# Substitutions in a minibinder against a polyketide cyclase / dehydrase

The target is a protein from Rhodobacterales annotated as "polyketide cyclase / dehydrase and lipid transport".

Target sequence: MEFATSDDIEAPIEHVFDQVTDFATFERSIMRRGGDVERIAGGDAAVVGTKWHVKFLLRGAERSVNAEIGEVNKPTGLTIEITSKSADATMLIELIALSRARTRLNCKFVAKAKTIAAKVMFQSVRFSRQKSQAHFKSIVSGFAKDVETRYRG

Starting minibinder: DAEIRAMLDEALSEYYLMAMIFPPARRGRGEGLSEEERDRAEREAVQRSFDRLERDINMDRAMRELREALRAAQ

Backbone model:
């Protein structure tokens, strides 16, 4: 299962990179949305190897994932490895400086199924690719707008 | 059928986490709301986003296909 999208942000690449690596803000966002997040490795200035265990409720059932920062190439990108018993996924974030004040954000999400249920689900997502891709794009675009807004004010 | 649905929901856990990390687009943010009211509104917005995705990917078909695949594996 694979999604990719691009968005341009009217902000310098260093600002955008600082926002995508602001892990404390992401932890707060998860908690605000009902998740329980525990940072289990890393944390100070070192971003590679930062690791979390996350739990959240979906339709009354608890879900559990681990996330880890895999690669960091400041200021141009990072990868996040996200794992569960059902699948392994990678979020790839690439930043391209278009000018001093403008950055292109490229995001790619790739997931590999580890169970029969995940294989069936990923095929269903592929069957509806146009709508599921649009959902991914809307999420990334929302983040991109927030990053731009925080830079300008 | 609850067991089949739970298995399918778990298959998207990584995508749901990614969607929880990125804030939804904030149109008409609840200025004047308490912190609790704002947090509830955000949780509800995330849930509505997931419900929309699940309708778009045809969860009913996925449930039928998983039930079939599990039966064939016996």
């Amino acid at each position: 299962m694979e999604f990719a999208t691009s968005d341009d942000i009217e902000a310098p690449i260093e600002h955008v990179f600082d926002q995508v690596t602001d892990f404390a803000t992401f932890e707060r966002s998860i908690m605000r949305r009902g998740g329980d997040v525990e940072r289990i490795a890393g944390g100070d200035a070192a971003v590679v190897g930062t690791k979390w265990h996350v739990k959240f409720l979906l339709r009354g059932a608890e879900r559990s994932v681990n996330a880890e920062i895999g690669e960091v190439n400041k200021p141009t990108g990072l990868t996040i490895e996200i794992t569960s018993k059902s699948a392994d996924a990678t979020m790839l974030i690439e930043l391209i400086a278009l000018s001093r004040a403008r950055t292109r954000l490229n995001c790619k999400f790739v997931a590999k199924a580890k169970t029969i249920a995940a294989k069936v689900m990923f095929q269903s997502v592929r069957f509806s690719r146009q709508k599921s891709q649009a959902h991914f794009k809307s999420i990334v675009s929302g983040f991109a707008k927030d990053v731009e807004t925080r830079y300008r004010g | 059928d609850a067991e089949i649905r739970a298995m399918l929901d778990e298959a998207l856990s990584e995508y749901y986490l990614m969607a929880m990390i990125f804030p939804p687009a904030r149109r008409g943010r609840g200025e004047g709301l308490s912190e609790e009211e704002r947090d509830r509104a955000e949780r509800e917005a995330v849930q509505r986003s997931f419900d929309r995705l699940e309708r778009d990917i045809n969860m009913d078909r996925a449930m039928r296909e998983l039930r079939e695949a599990l039966r064939a594996a016996q």

All structures and binding outcomes here are computed predictions, not measurements.

## D39->W

The D39->W mutant leaves the modelled interaction about as strong as before. D39, in the binder's second helix, rests against target R32, and tryptophan does the same. A large aromatic ring serves as well as a small acid, which suggests that this contact asks little of the side chain. The starting sequence remains the working design.

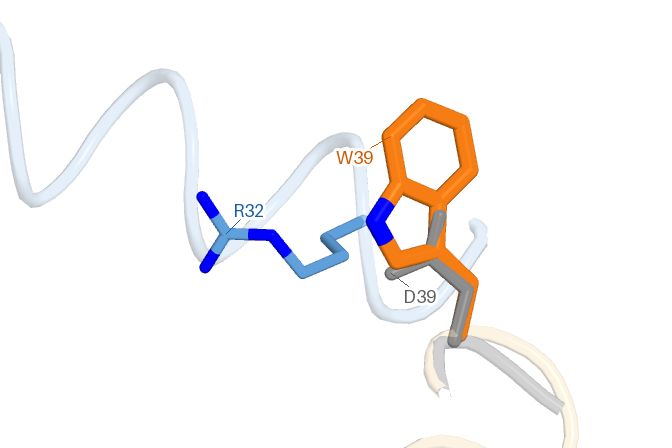
D39->W beside target R32, with the old side chain in gray, the new one in orange and target residues in blue. Each close-up shows one of several predicted models, with close polar atoms joined by dashes; the text follows the consensus of the predictions, so the two can differ.

## A11->Y

With A11->Y, the modelled interaction becomes far weaker. Alanine in the binder's first helix fits against target A118 and M121, whereas the tyrosine mutant cannot be placed on the target with confidence. Its contacts are therefore uncertain, but a likely explanation is that a space suited to a methyl group cannot hold an aromatic ring. A11 stays.

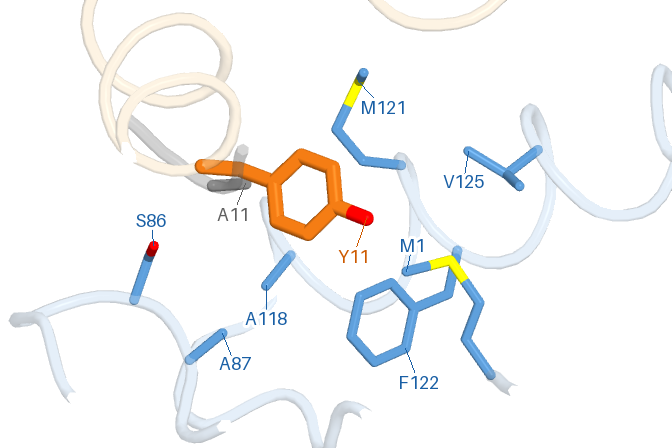
A11->Y with nearby target residues, including A118, M121 and F122.

## A6->G

Substituting A6->G makes no appreciable difference to the modelled interaction. This first-helix alanine only grazes target R63, and with glycine the binder's backbone forms a hydrogen bond to that arginine. Glycine tends to destabilize helices, which may offset the new bond. The substitution is not adopted.

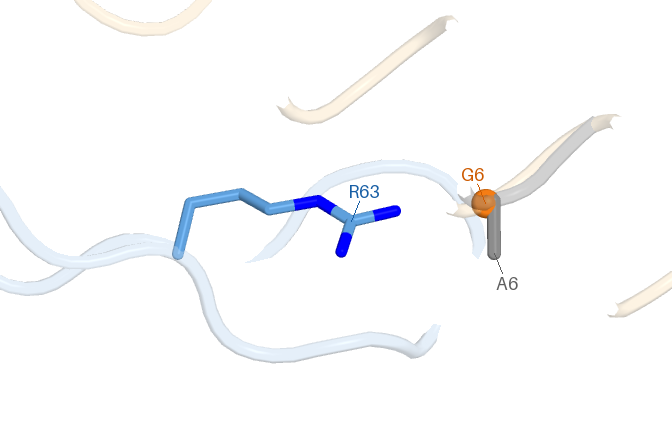
A6->G beside target R63.

## L53->T

The modelled interaction weakens with L53->T. Leucine in the second helix packs against target S132 and H135. Threonine hydrogen-bonds to H135 but gives up that packing, and binder Y15 also loses contact with target F109 and F136. A short polar side chain seems a poor replacement for the fit of leucine, which is retained.

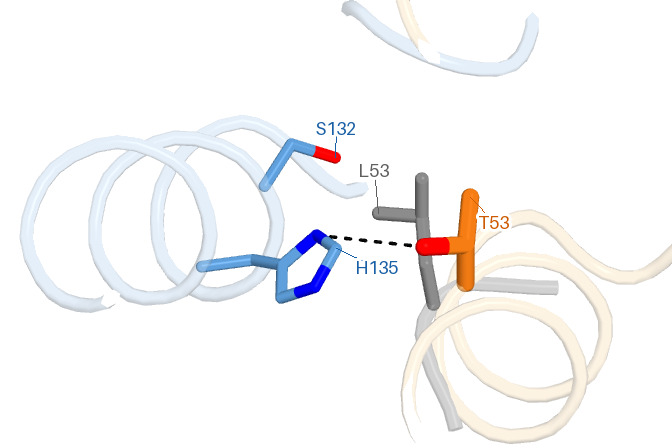
L53->T with target S132 and H135.

## L66->D

L66->D strengthens the modelled interaction. Leucine, late in the second helix, lies against target I116, A117 and V120, while aspartate makes no lasting contact with the target.

The gains appear on the first helix. Binder M7 now reaches target M121, and binder E10 forms a salt bridge with target R63 and a hydrogen bond with S86. Binder L12 and I57, meanwhile, lose contact with M121. Releasing the leucine may let the binder settle differently, although its own contacts do not explain the improvement. This mutant becomes the working design.

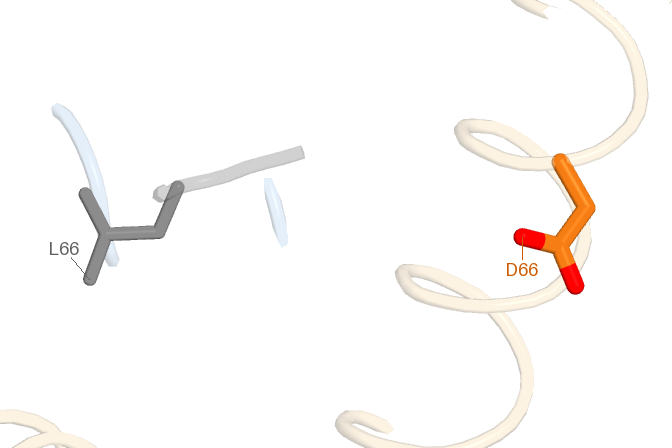
L66->D, with the old binder superimposed on the new pose and no target residue near enough to draw.

## E42->K

The charge reversal E42->K makes the modelled interaction much weaker. In the working design, this second-helix glutamate forms salt bridges with target R32 and R33. Lysine merely brushes R33. The cost probably comes from both losing the attraction and bringing a positive charge toward the arginines, so E42 is kept.

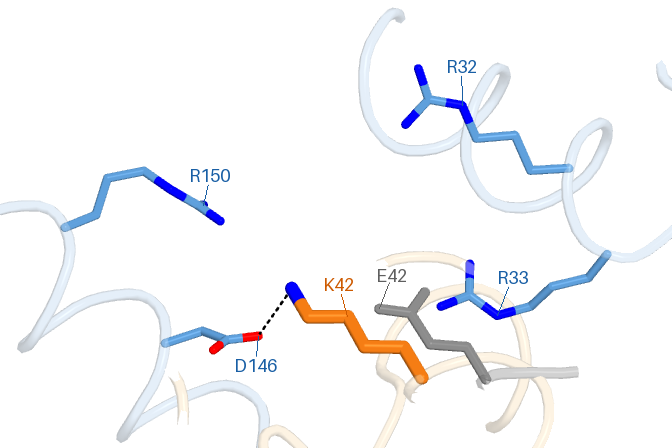
E42->K with target R32, R33, D146 and R150.

## D9->N

A weaker modelled interaction follows from D9->N. Aspartate in the first helix packs against target L58 and forms a salt bridge with R59. Asparagine, similar in shape but neutral, preserves the packing and loses the bridge. Binder L17 also slips away from target V65. Because the side chain barely changes size, the missing charge is the likeliest cause. The working design keeps D9.

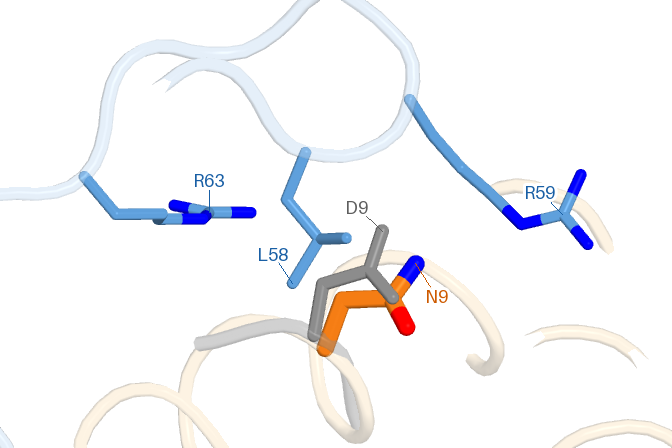
D9->N with target L58, R59 and R63.

## M7->Q

The modelled interaction is far weaker in the M7->Q mutant. Methionine in the first helix covers target A117 and M121, but glutamine makes only glancing contact with A117. Binder L8 and L12 pick up contacts on that target helix, while binder R5, D9 and E10 lose some of theirs. Glutamine is about as long as methionine, so its polar amide is probably what suits this nonpolar patch so poorly. M7 remains.

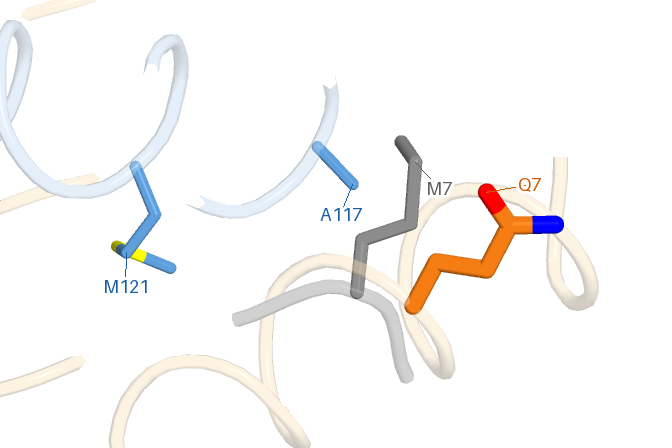
M7->Q with target A117 and M121.

## P23->Y

With P23->Y, the modelled interaction gets stronger. Proline, in the loop after the binder's first helix, packs against target R33. With tyrosine there, the contact becomes a hydrogen bond from the binder's backbone.

Nearby packing shifts as well. Binder M18 leaves target I82 for F136 and I139, and binder E14 exchanges target F109 for T83. Since the new bond uses the backbone, the benefit may owe more to lifting proline's constraint on the loop than to the aromatic ring. The working design now carries L66->D + P23->Y.

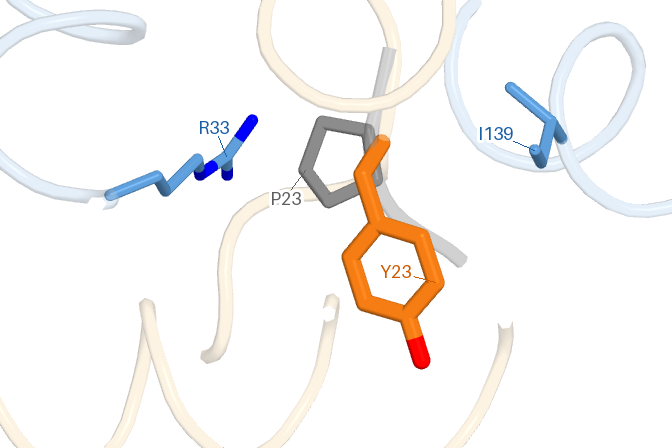
P23->Y with target R33 and I139.

## E14->P

Introducing E14->P weakens the modelled interaction. Glutamate in the middle of the first helix packs against target I82, T83, A87 and A89 and hydrogen-bonds to both the side chain and backbone of S84. Proline retains only the packing on I82 and A87. It cannot replace the polar contacts and may also distort the helix, so the substitution is dropped.

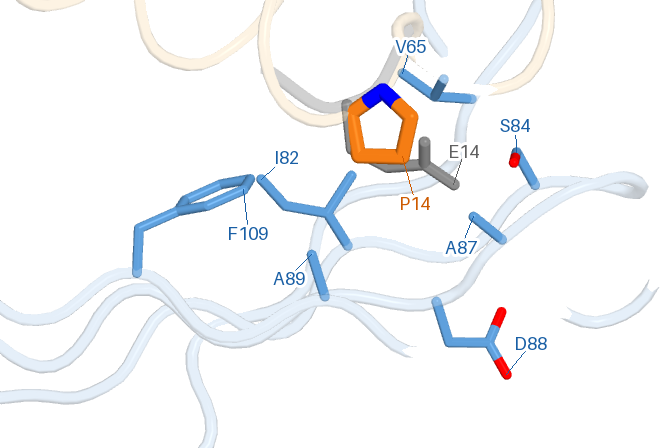
E14->P with nearby target residues, including I82, S84, A87 and A89.

## E14->F

E14->F leaves the modelled interaction far weaker. Phenylalanine packs against target I82, A87, A89 and F109, but like proline it loses glutamate's hydrogen bonds to S84. Next to it, binder Y15 loses its packing on F109 and its hydrogen bond to target H135. The ring appears both to forfeit the polar contacts and to disturb its neighbor. E14 is retained.

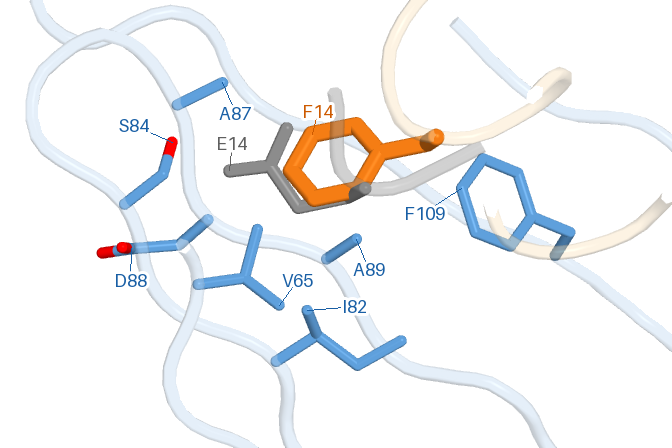
E14->F with nearby target residues, including I82, S84, A89 and F109.

## R52->E

The modelled interaction is essentially unchanged by R52->E. Neither arginine nor glutamate at this second-helix position stays in contact with the target. Reversing a charge probably matters little when it has no partner across the interface. The working design stays as it is.

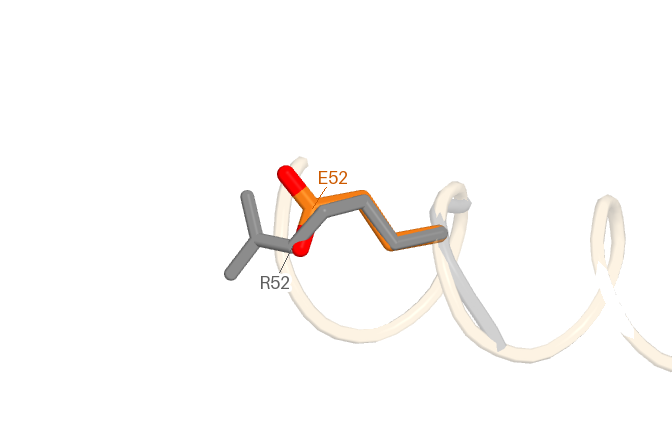
R52->E, with no target residue near enough to draw.

## D56->N

With D56->N, the modelled interaction holds steady. Aspartate in the second helix packs against target K131 without forming a salt bridge, and asparagine maintains that packing. Unlike binder D9, this aspartate has no bridge to lose, which may explain why the same chemical change is tolerated. It is not carried forward.

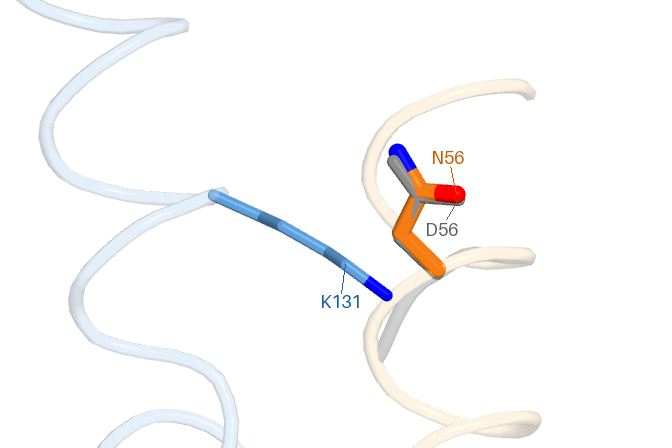
D56->N beside target K131.

## E54->L

The E54->L mutant has about the same modelled interaction as the working design. Glutamate in the second helix forms a salt bridge with target R59, which leucine scarcely reaches. Binder D9 and D51 also pair with R59, so this bridge may be redundant. New contacts from binder L12 to target V125 and from binder P24 to target R33 could also compensate. E54 stays.

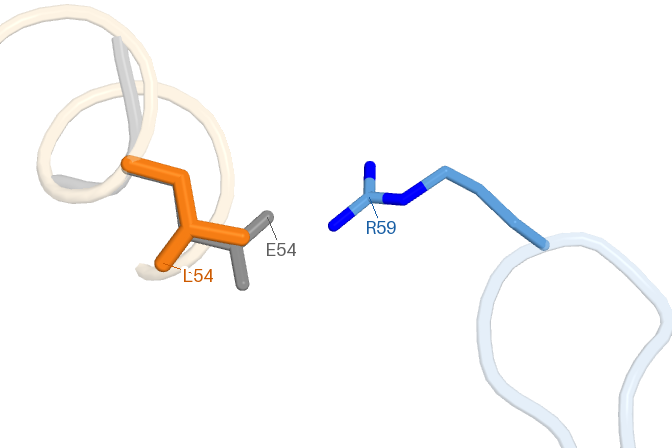
E54->L beside target R59.

## R5->E

Substituting R5->E makes the modelled interaction weaker. Arginine near the start of the first helix packs against target R59 despite their like charges. Glutamate might be expected to attract R59, yet it forms no stable target contact. Binder M7 also loses target M121, D9 loses L58 and A11 loses F122, although binder L8 and L12 gain packing. The arginine's packing may help seat this end of the helix, and R5 is kept.

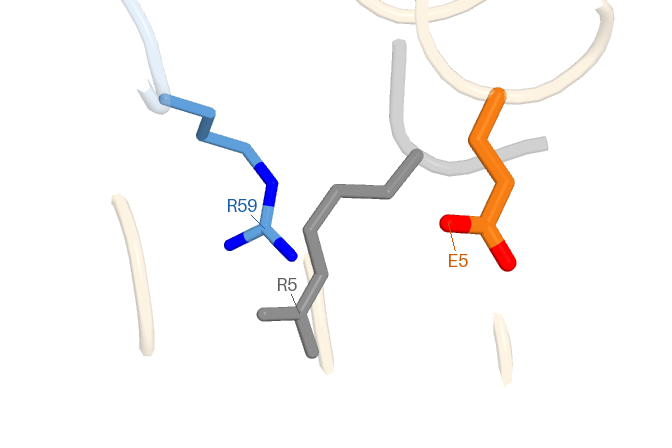
R5->E beside target R59.

## L53->F

The modelled interaction gets weaker with L53->F. Phenylalanine packs against target S132 and H135 just as leucine does, so the local contacts do not explain the loss. Farther away, binder M7 and A11 lose target M121 and F122, while binder L12 gains M121. Together with the threonine mutant, this suggests that leucine's size and shape help position the binder. L53 remains.

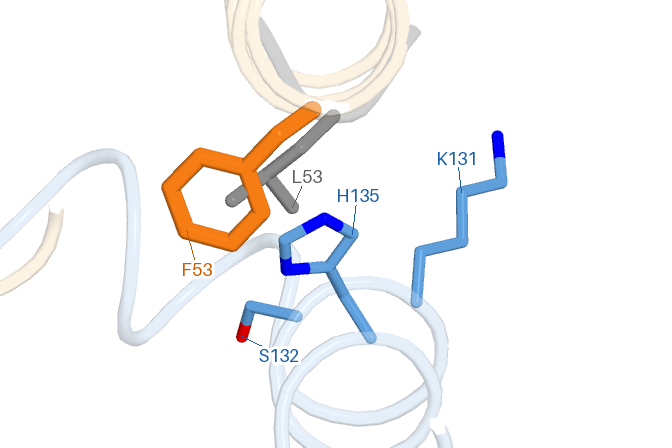
L53->F with target K131, S132 and H135.

## E14->Q

E14->Q weakens the modelled interaction. Glutamine keeps most of glutamate's packing and the hydrogen bond to the side chain of target S84. It loses the bond to the S84 backbone and bonds to the backbone of target A87 instead. Proline, phenylalanine and glutamine all lack that S84 backbone bond, which suggests that the site favors a carboxylate able to accept hydrogen bonds at both oxygens. The working design keeps E14.

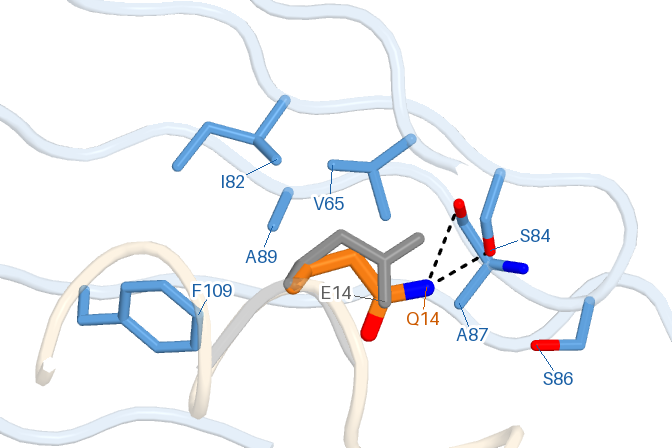
E14->Q with nearby target residues, including I82, S84, A87 and A89.

## The resulting design

The best design carries L66->D + P23->Y. Its modelled interaction is far stronger than that of the starting minibinder, and its interface is predicted with confidence.

Final sequence: DAEIRAMLDEALSEYYLMAMIFYPARRGRGEGLSEEERDRAEREAVQRSFDRLERDINMDRAMREDREALRAAQ

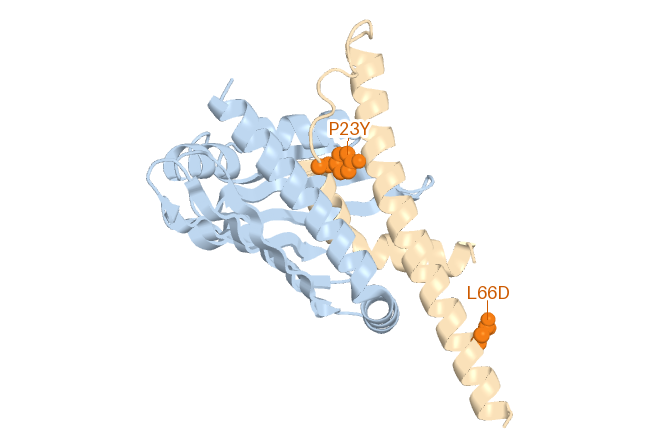
The whole final complex, with the target in pale blue, the binder in pale orange and the side chains that differ from the start as orange spheres.

## What the predictions favor

The binder's first helix carries much of the interface. The predictions favor a nonpolar side chain at M7, against target A117 and M121, a small one at A11, and glutamate at position 14, facing target S84. Binder Y15, Y16, L17, M18, M20, I21 and F22 pack against a largely hydrophobic surface that includes target F26, I30, F56, M91, F109 and F136. Their contacts suggest a need for bulky nonpolar or aromatic side chains, though no mutant tests them directly.

Around this core, the models favor acids at binder positions 9 and 42, where they pair with target R59 and the R32/R33 patch, and leucine at position 53, against target S132 and H135. They prefer tyrosine to proline at position 23 and aspartate to leucine at position 66, even though that aspartate has no lasting target contact. Binder positions 6, 39, 52, 54 and 56 tolerate the substitutions tried.

The changes predicted to cost most are an aromatic ring at binder position 11 or 14, a polar amide at 7 and a positive charge at 42. Neutralizing D9 or E14, putting proline at 14, and making L53 smaller or larger are also disfavored. So is replacing R5 with glutamate: an apparent charge clash can accompany useful packing, and an opposite charge does not guarantee a salt bridge.